Side-chain replacements in a minibinder against bacterial orotate phosphoribosyltransferase

The target is a bacterial orotate phosphoribosyltransferase, with the sequence: MKNRLAQLLLEKSYREGDFTLSSGRKSDYYFDCKPTALSPEGSYLIGRLFLDMLAGRDVQGVGGMTLGADPLVSSVTVVSWLEKRPLPGFIVRKQSKGYGTNQFLEGLGNFRPGDKVAMLEDVVTTGGTLLKACERVRDAGLEIVAVLAVLDRQEGGRENLAQAGYELSPIFTRADLVAAKAR

The starting minibinder has the sequence: MDISKLSPRQQRLVRQLRVAAAAGDADRARALMAANPEDEDDDYEIIIRITPRSDGLSDITIIIIPR

Computed backbone of the complex, before any changes:
């Protein structure tokens, strides 16, 4: 599964060239998970791999920040049902839909206060967006026990998340994809 | 390319990038990107790809990705 997902990511999501990214930094590649995450095989493999990474953990659901996490969360919820290990999902909005607490989460009605959840992300760069999402989730009364990603770009995000008390568990690092491409 | 869905800040950036692209001016395009870093709340990510030309200028492709 992992080797096949790497092939799909290299085909659909990973592109080499001379890029300047939205941060202003030069990069010899860019990465967009969506073409893989929204493909039939890619969505299945991501859901299976995330579910396998959560094996043996006390987790009552998964969630992540829109827009990148939306297909990831959906993949896990569907696969979790098929594997008879049901996990509901939630989505963190970028902006509140009103006033009061809990206005940033969609799908919270399938959870109870104190439920343990895993956060899902497509790509981690610095981890700033993910840390904001984690704050929203904790404010909604959920406990974050795992932080998973499809790709860690190895640009400081793991270290920043660790400082906040979160251990990042990526499916791939950038080094992993480069190694897979070379084979 | 319809930029009306971008924030006003991003619309200004793309318009400036188009001027640099028309001139084949990679240094100007990179400086524009560095001076206008992303906002985490943006609904779109803006990236440029630079391809050298035989005349010493560059082709500059503006890539806009929902996020």

All structures and effects on binding described here are computed predictions, not measurements.

The first round changes binder arginine 49 to glutamate and isoleucine 65 to arginine. Arg49, on the first strand, touches target Phe19 and hydrogen-bonds to the Glu16 backbone; Ile65, on the second, rests against target Tyr30. The modelled interface improves, and the variant becomes the running best. Glu49 keeps the Phe19 contact and forms a salt bridge with target Arg15. Arg65 hydrogen-bonds to target Tyr30 and the Phe31 backbone and pairs with Asp32, despite lying near Lys34. Better charge matching is a plausible reason, though neither replacement can be credited alone.

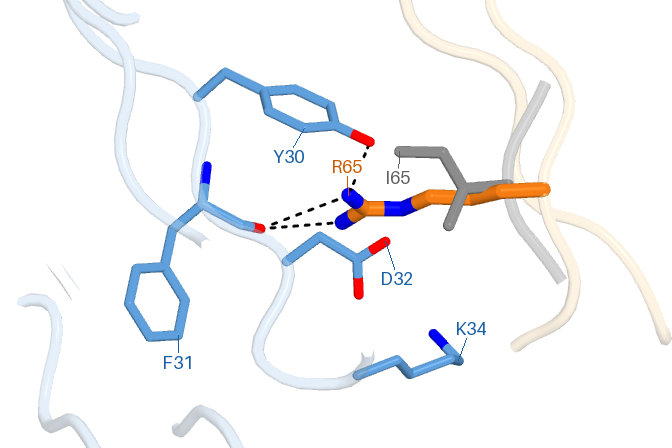
Isoleucine 65 to arginine, with the old side chain gray, the new one orange, and target Tyr30, Phe31, Asp32 and Lys34 blue. Here and below, any dashes link polar atoms that lie close in one sampled model; the description keeps to bonds found in a majority of the models.

The second round changes aspartate 41 to proline, at a loop position grazing target Lys94 and Arg136, and glutamate 49 to aspartate, at the salt bridge with target Arg15. The modelled interface deteriorates sharply. The binder cannot be placed with confidence, so no contacts explain the result, although proline may restrict the loop unfavorably.

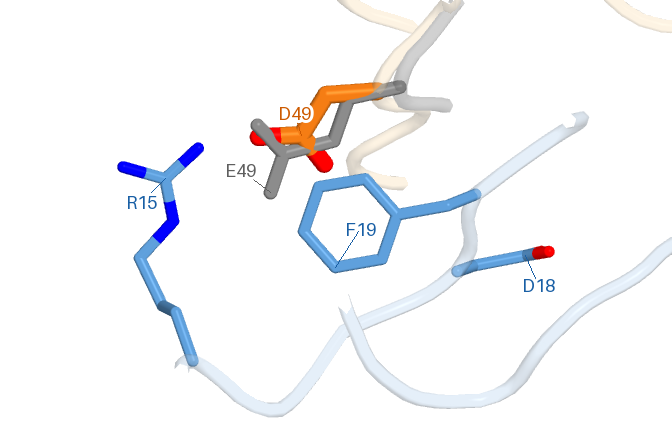
Glutamate 49 to aspartate, beside target Arg15, Asp18 and Phe19.

Next come isoleucine 48 to valine and arginine 65 to tyrosine. Ile48, on the first strand, meets target Thr20 through both backbone and side chain, while Arg65 engages target Tyr30, Phe31 and Asp32. A large deterioration of the modelled interface follows, leaving no reliable arrangement of the chains. Reduced packing at 48 or the lost charge at 65 could be responsible.

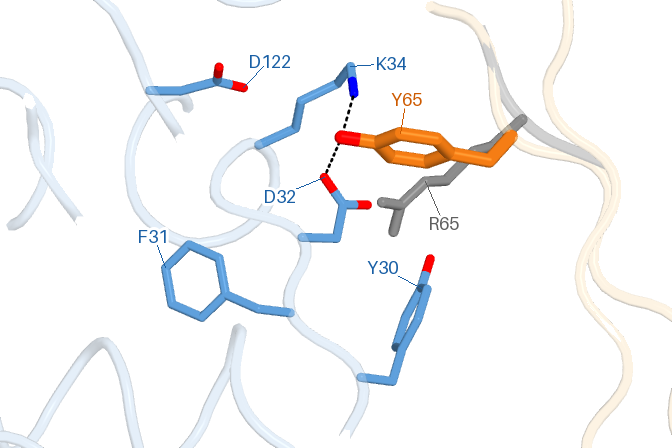
Arginine 65 to tyrosine, among target Tyr30, Phe31, Asp32, Lys34 and Asp122.

The fourth round changes isoleucine 48 to tryptophan and arginine 65 to leucine, again at the contacts with target Thr20 and the stretch from Tyr30 to Asp32. The modelled interface deteriorates severely, and the binder's position is uncertain. Leucine cannot reproduce arginine's polar bonds, and tryptophan may be too bulky, but their effects cannot be separated.

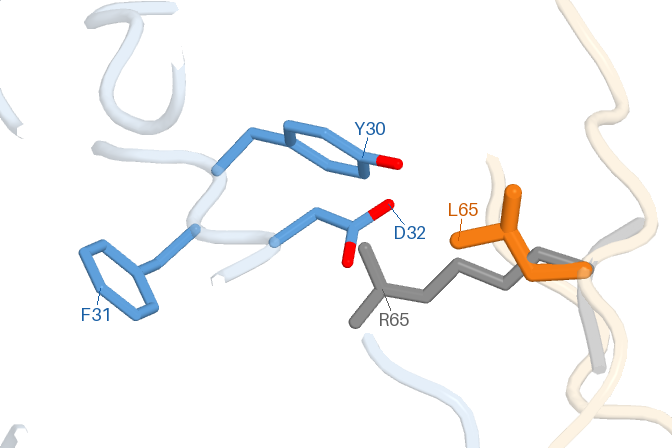
Arginine 65 to leucine, overlaid on the earlier design's pose, with target Tyr30, Phe31 and Asp32.

In the fifth round, glutamate 49 to glutamine accompanies isoleucine 50 to valine. Glu49 contacts target Arg15 and Phe19, and its strand neighbor Ile50 pairs with the backbone of target Asp18. The modelled interface is essentially unchanged, and the running best stands. Gln49 hydrogen-bonds to Arg15, while Val50 keeps the backbone pairing and leans on Asp18, suggesting that both can fill the existing roles.

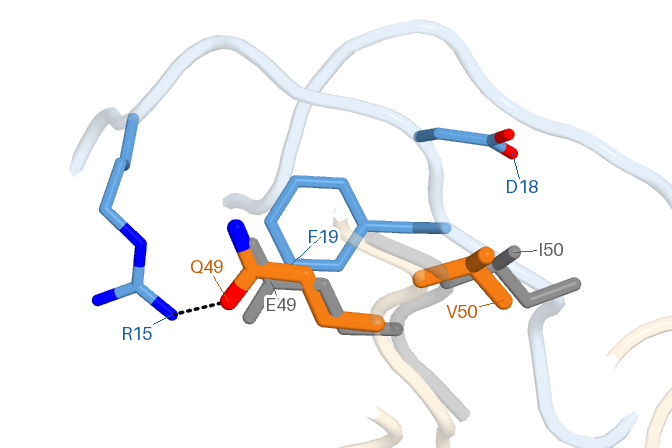
Glutamate 49 to glutamine and isoleucine 50 to valine, opposite target Arg15, Asp18 and Phe19.

The sixth round changes isoleucine 47 to histidine and glutamate 49 to isoleucine. Ile47, also on the first strand, nestles among target Phe19, Leu21 and Tyr30; Glu49 pairs with target Arg15. Here the modelled interface deteriorates greatly. His47 leaves Phe19 and bonds to the backbone of target Ser22, while Ile49 retains Phe19 but loses Arg15. The likely cost is a polar group in a hydrophobic patch, the loss of a partner for Arg15, or both.

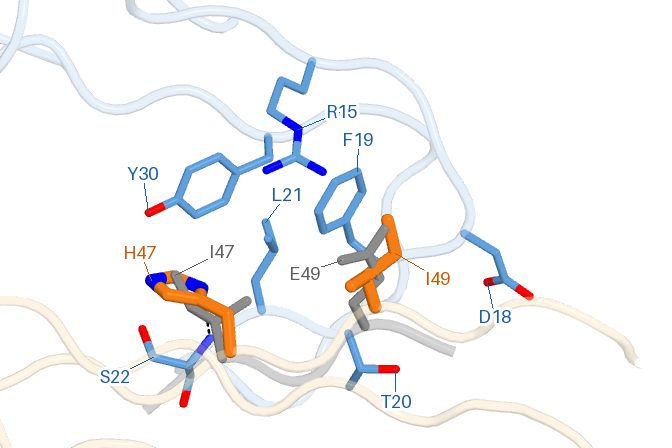
Isoleucine 47 to histidine and glutamate 49 to isoleucine, near target Arg15, Phe19, Leu21, Ser22 and Tyr30.

The seventh round alters binder loops, changing lysine 5 to histidine and proline 37 to alanine. Lys5 has no persistent target contact, and Pro37 only brushes target Ser22 and Ser23. The modelled interface improves, and both replacements are carried forward. Neither new residue engages the target appreciably, but binder Glu40 gains a hydrogen bond to target Thr129, and binder Pro66 settles against target Lys34. Removing proline may let the loop adjust, though the local contacts do not explain the gain.

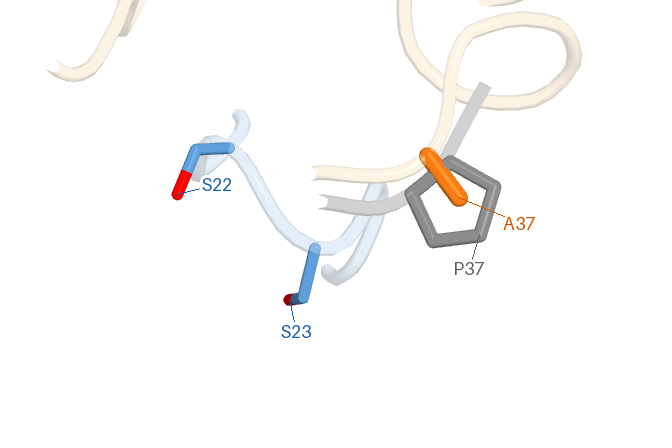
Proline 37 to alanine, near target Ser22 and Ser23.

The eighth round changes only glutamate 38 to glutamine, a loop residue that lies against target Ser22 and pairs with its backbone. An improvement in the modelled interface makes this the running best. Gln38 keeps those contacts. Elsewhere, binder Arg67 gains hydrogen bonds to target Ser22 and Lys94, while binder Ile46 loses its backbone bond to Ser22. Removing a charge from this acidic loop may ease repulsion within it.

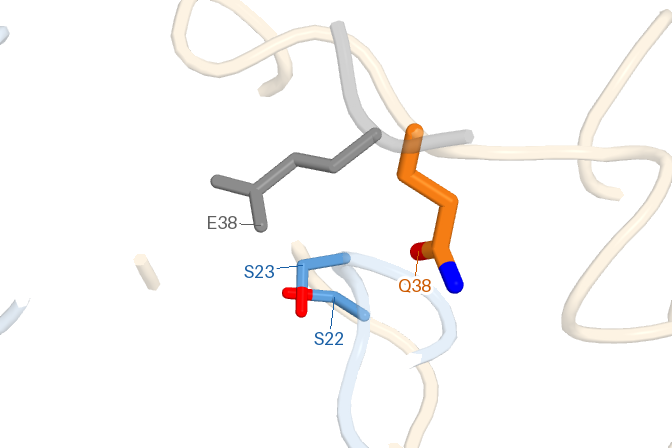
Glutamate 38 to glutamine, beside target Ser22 and Ser23.

Glutamine 38 to isoleucine and isoleucine 63 to valine are then tried together. Gln38 pairs with target Ser22, and Ile63, on the second strand, touches target Phe19 and Tyr30. The modelled interface deteriorates. Ile38 still touches Ser22 but lacks the backbone bond, and the shorter Val63 no longer reaches Phe19; either loss could matter.

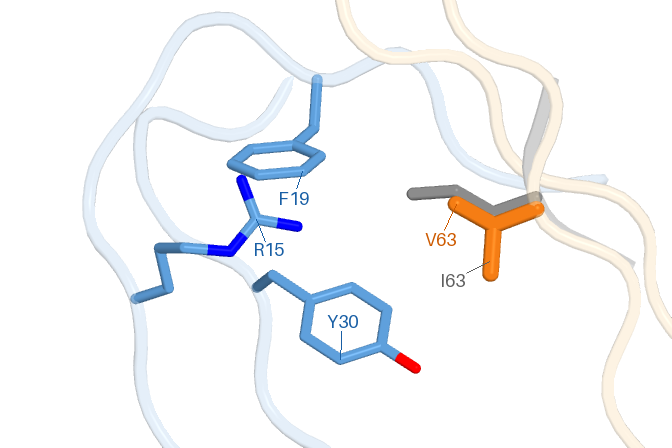
Isoleucine 63 to valine, with target Arg15, Phe19 and Tyr30.

The tenth round isolates glutamate 49 to glutamine, at the contact with target Arg15 and Phe19. The modelled interface holds roughly steady, and Glu49 is retained. Gln49 stays against Phe19 and exchanges the salt bridge for a hydrogen bond, implying that a negative charge is not essential here.

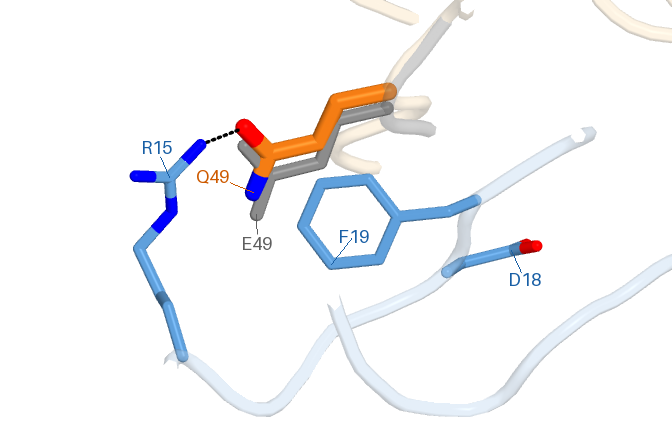
Glutamate 49 to glutamine, facing target Arg15, Asp18 and Phe19.

The eleventh round changes glutamate 49 to aspartate alone, starting from the same Arg15 and Phe19 contacts on the target. This time the modelled interface deteriorates. Asp49 preserves both, but binder Ile63 loses target Phe19, and the binder's Arg67 backbone loses target Lys94. The shorter side chain may shift the binder as it reaches for Arg15, so length seems to matter more than charge.

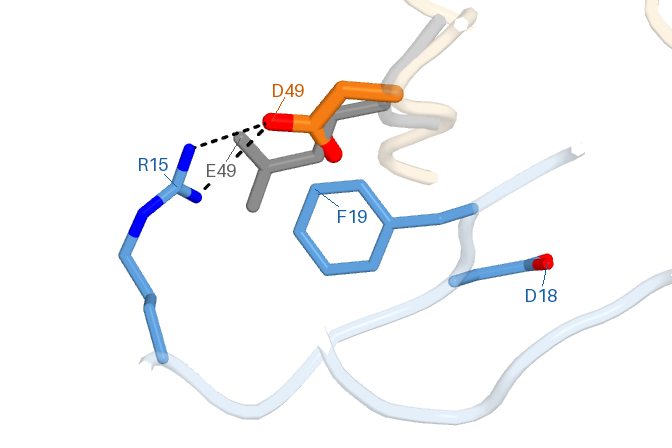
Glutamate 49 to aspartate, with target Arg15, Asp18 and Phe19.

The twelfth round changes alanine 37 to glutamate, where the loop lightly skims target Ser22 and Ser23. The result is a deterioration of the modelled interface. Glu37 finds no lasting partner, and binder Glu45 and Arg67 lose their hydrogen bonds to Ser22, although other contacts appear. Extra negative charge may unsettle the acidic loop.

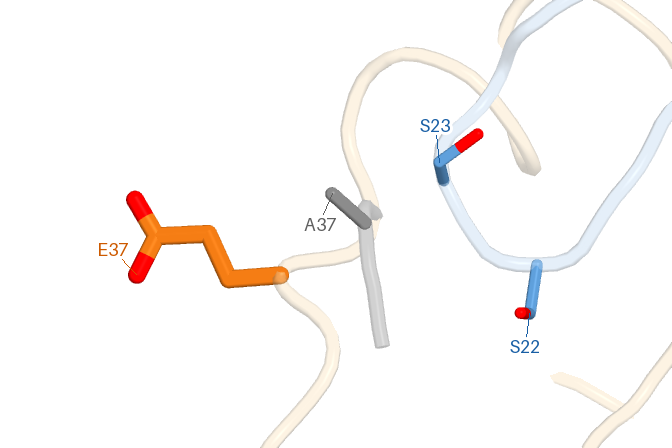
Alanine 37 to glutamate, near target Ser22 and Ser23.

In the thirteenth round, the first strand receives glutamate 45 to glutamine and glutamate 49 to threonine. Glu45 hydrogen-bonds to target Ser22, and Glu49 bridges to target Arg15. The modelled interface deteriorates steeply. Gln45 keeps its bond, whereas Thr49 trades Arg15 for the backbone of target Asp18, and binder Ile63 slips off target Phe19. The contacts point toward threonine's short reach, but a contribution from Gln45 cannot be excluded.

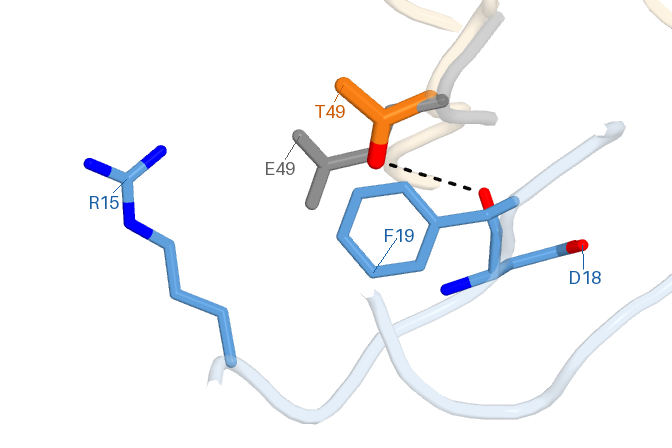
Glutamate 49 to threonine, opposite target Arg15, Asp18 and Phe19.

The fourteenth round combines alanine 37 to glycine with glutamate 45 to aspartate. Ala37 grazes target Ser22 and Ser23, and Glu45 bonds to Ser22. With this pair, the modelled interface deteriorates. Asp45 still bonds to Ser22, but the binder's end loosens, with Pro66 losing its packing against target Lys34 and Arg67 its bonds to target Ser22 and Lys94. A more flexible loop or a shorter side chain at 45 might cause this shift.

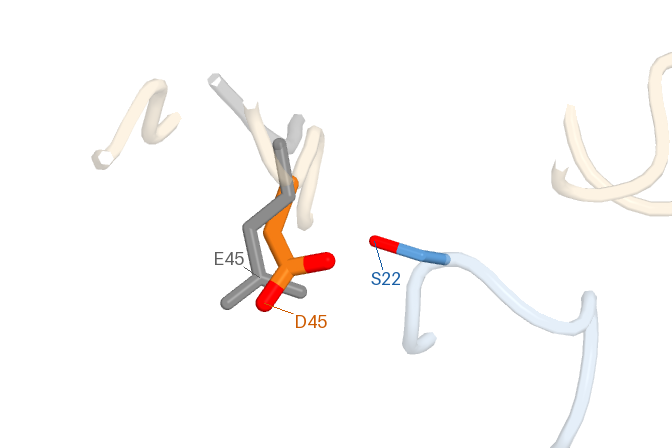
Glutamate 45 to aspartate, beside target Ser22.

The fifteenth round changes isoleucine 50 to methionine, where the binder rests against target Asp18 and pairs with its backbone. No appreciable change appears in the modelled interface, so Ile50 stays. Met50 makes the same contacts, which, together with the valine variant, suggests that this position acts mainly through its backbone.

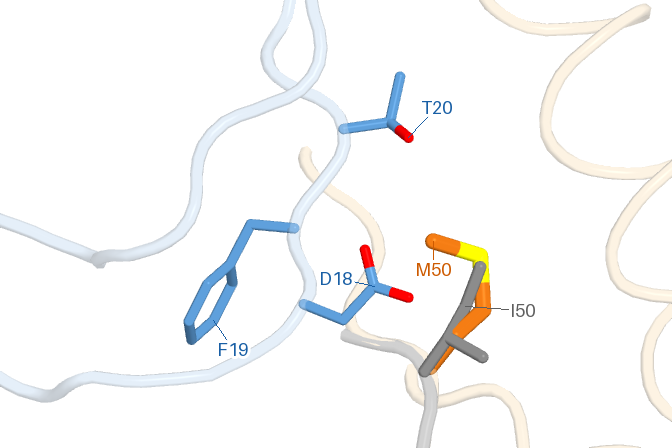
Isoleucine 50 to methionine, alongside target Asp18, Phe19 and Thr20.

The best design overall comes from the eighth round and carries His5, Ala37, Gln38, Glu49 and Arg65. Its modelled interface is confidently predicted and greatly improved over the start. Its sequence is: MDISHLSPRQQRLVRQLRVAAAAGDADRARALMAANAQDEDDDYEIIIEITPRSDGLSDITIIIRPR

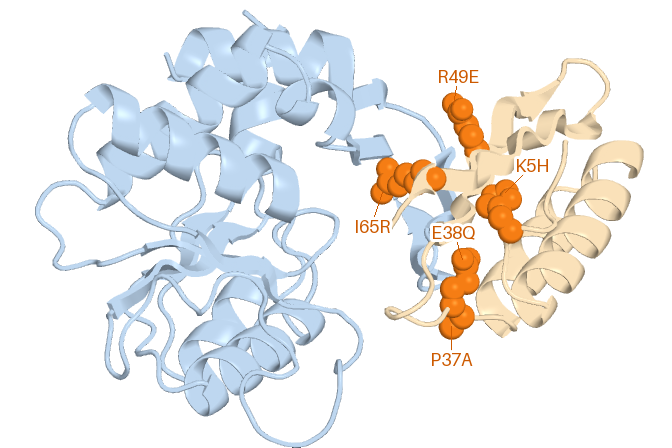
The final complex, with the target pale blue, the binder pale orange and side chains that differ from the start as orange spheres.

For this target, the predictions favor a binder whose backbone pairs with target Asp18, Thr20 and Ser22, here through positions 50, 48 and 38. Position 50 tolerates valine or methionine. Hydrophobic isoleucines at 47 and 63 suit the patch formed by target Phe19, Leu21 and Tyr30. Position 49 does best with a polar side chain long enough to meet target Arg15 comfortably, either glutamate or glutamine, while arginine at 65 suits target Tyr30, Phe31 and Asp32. Near target Ser22, the favored design has neutral Ala37 and Gln38, with Glu45 supplying a hydrogen bond.

The predictions disfavor glutamate at binder positions 37 and 38 and aspartate at 49. With less certainty, because the replacements come in pairs, they also argue against removing Arg65, resizing Ile48, shortening Glu45 or Ile63, and introducing Gly37, Ile38, Pro41, His47, Ile49 or Thr49.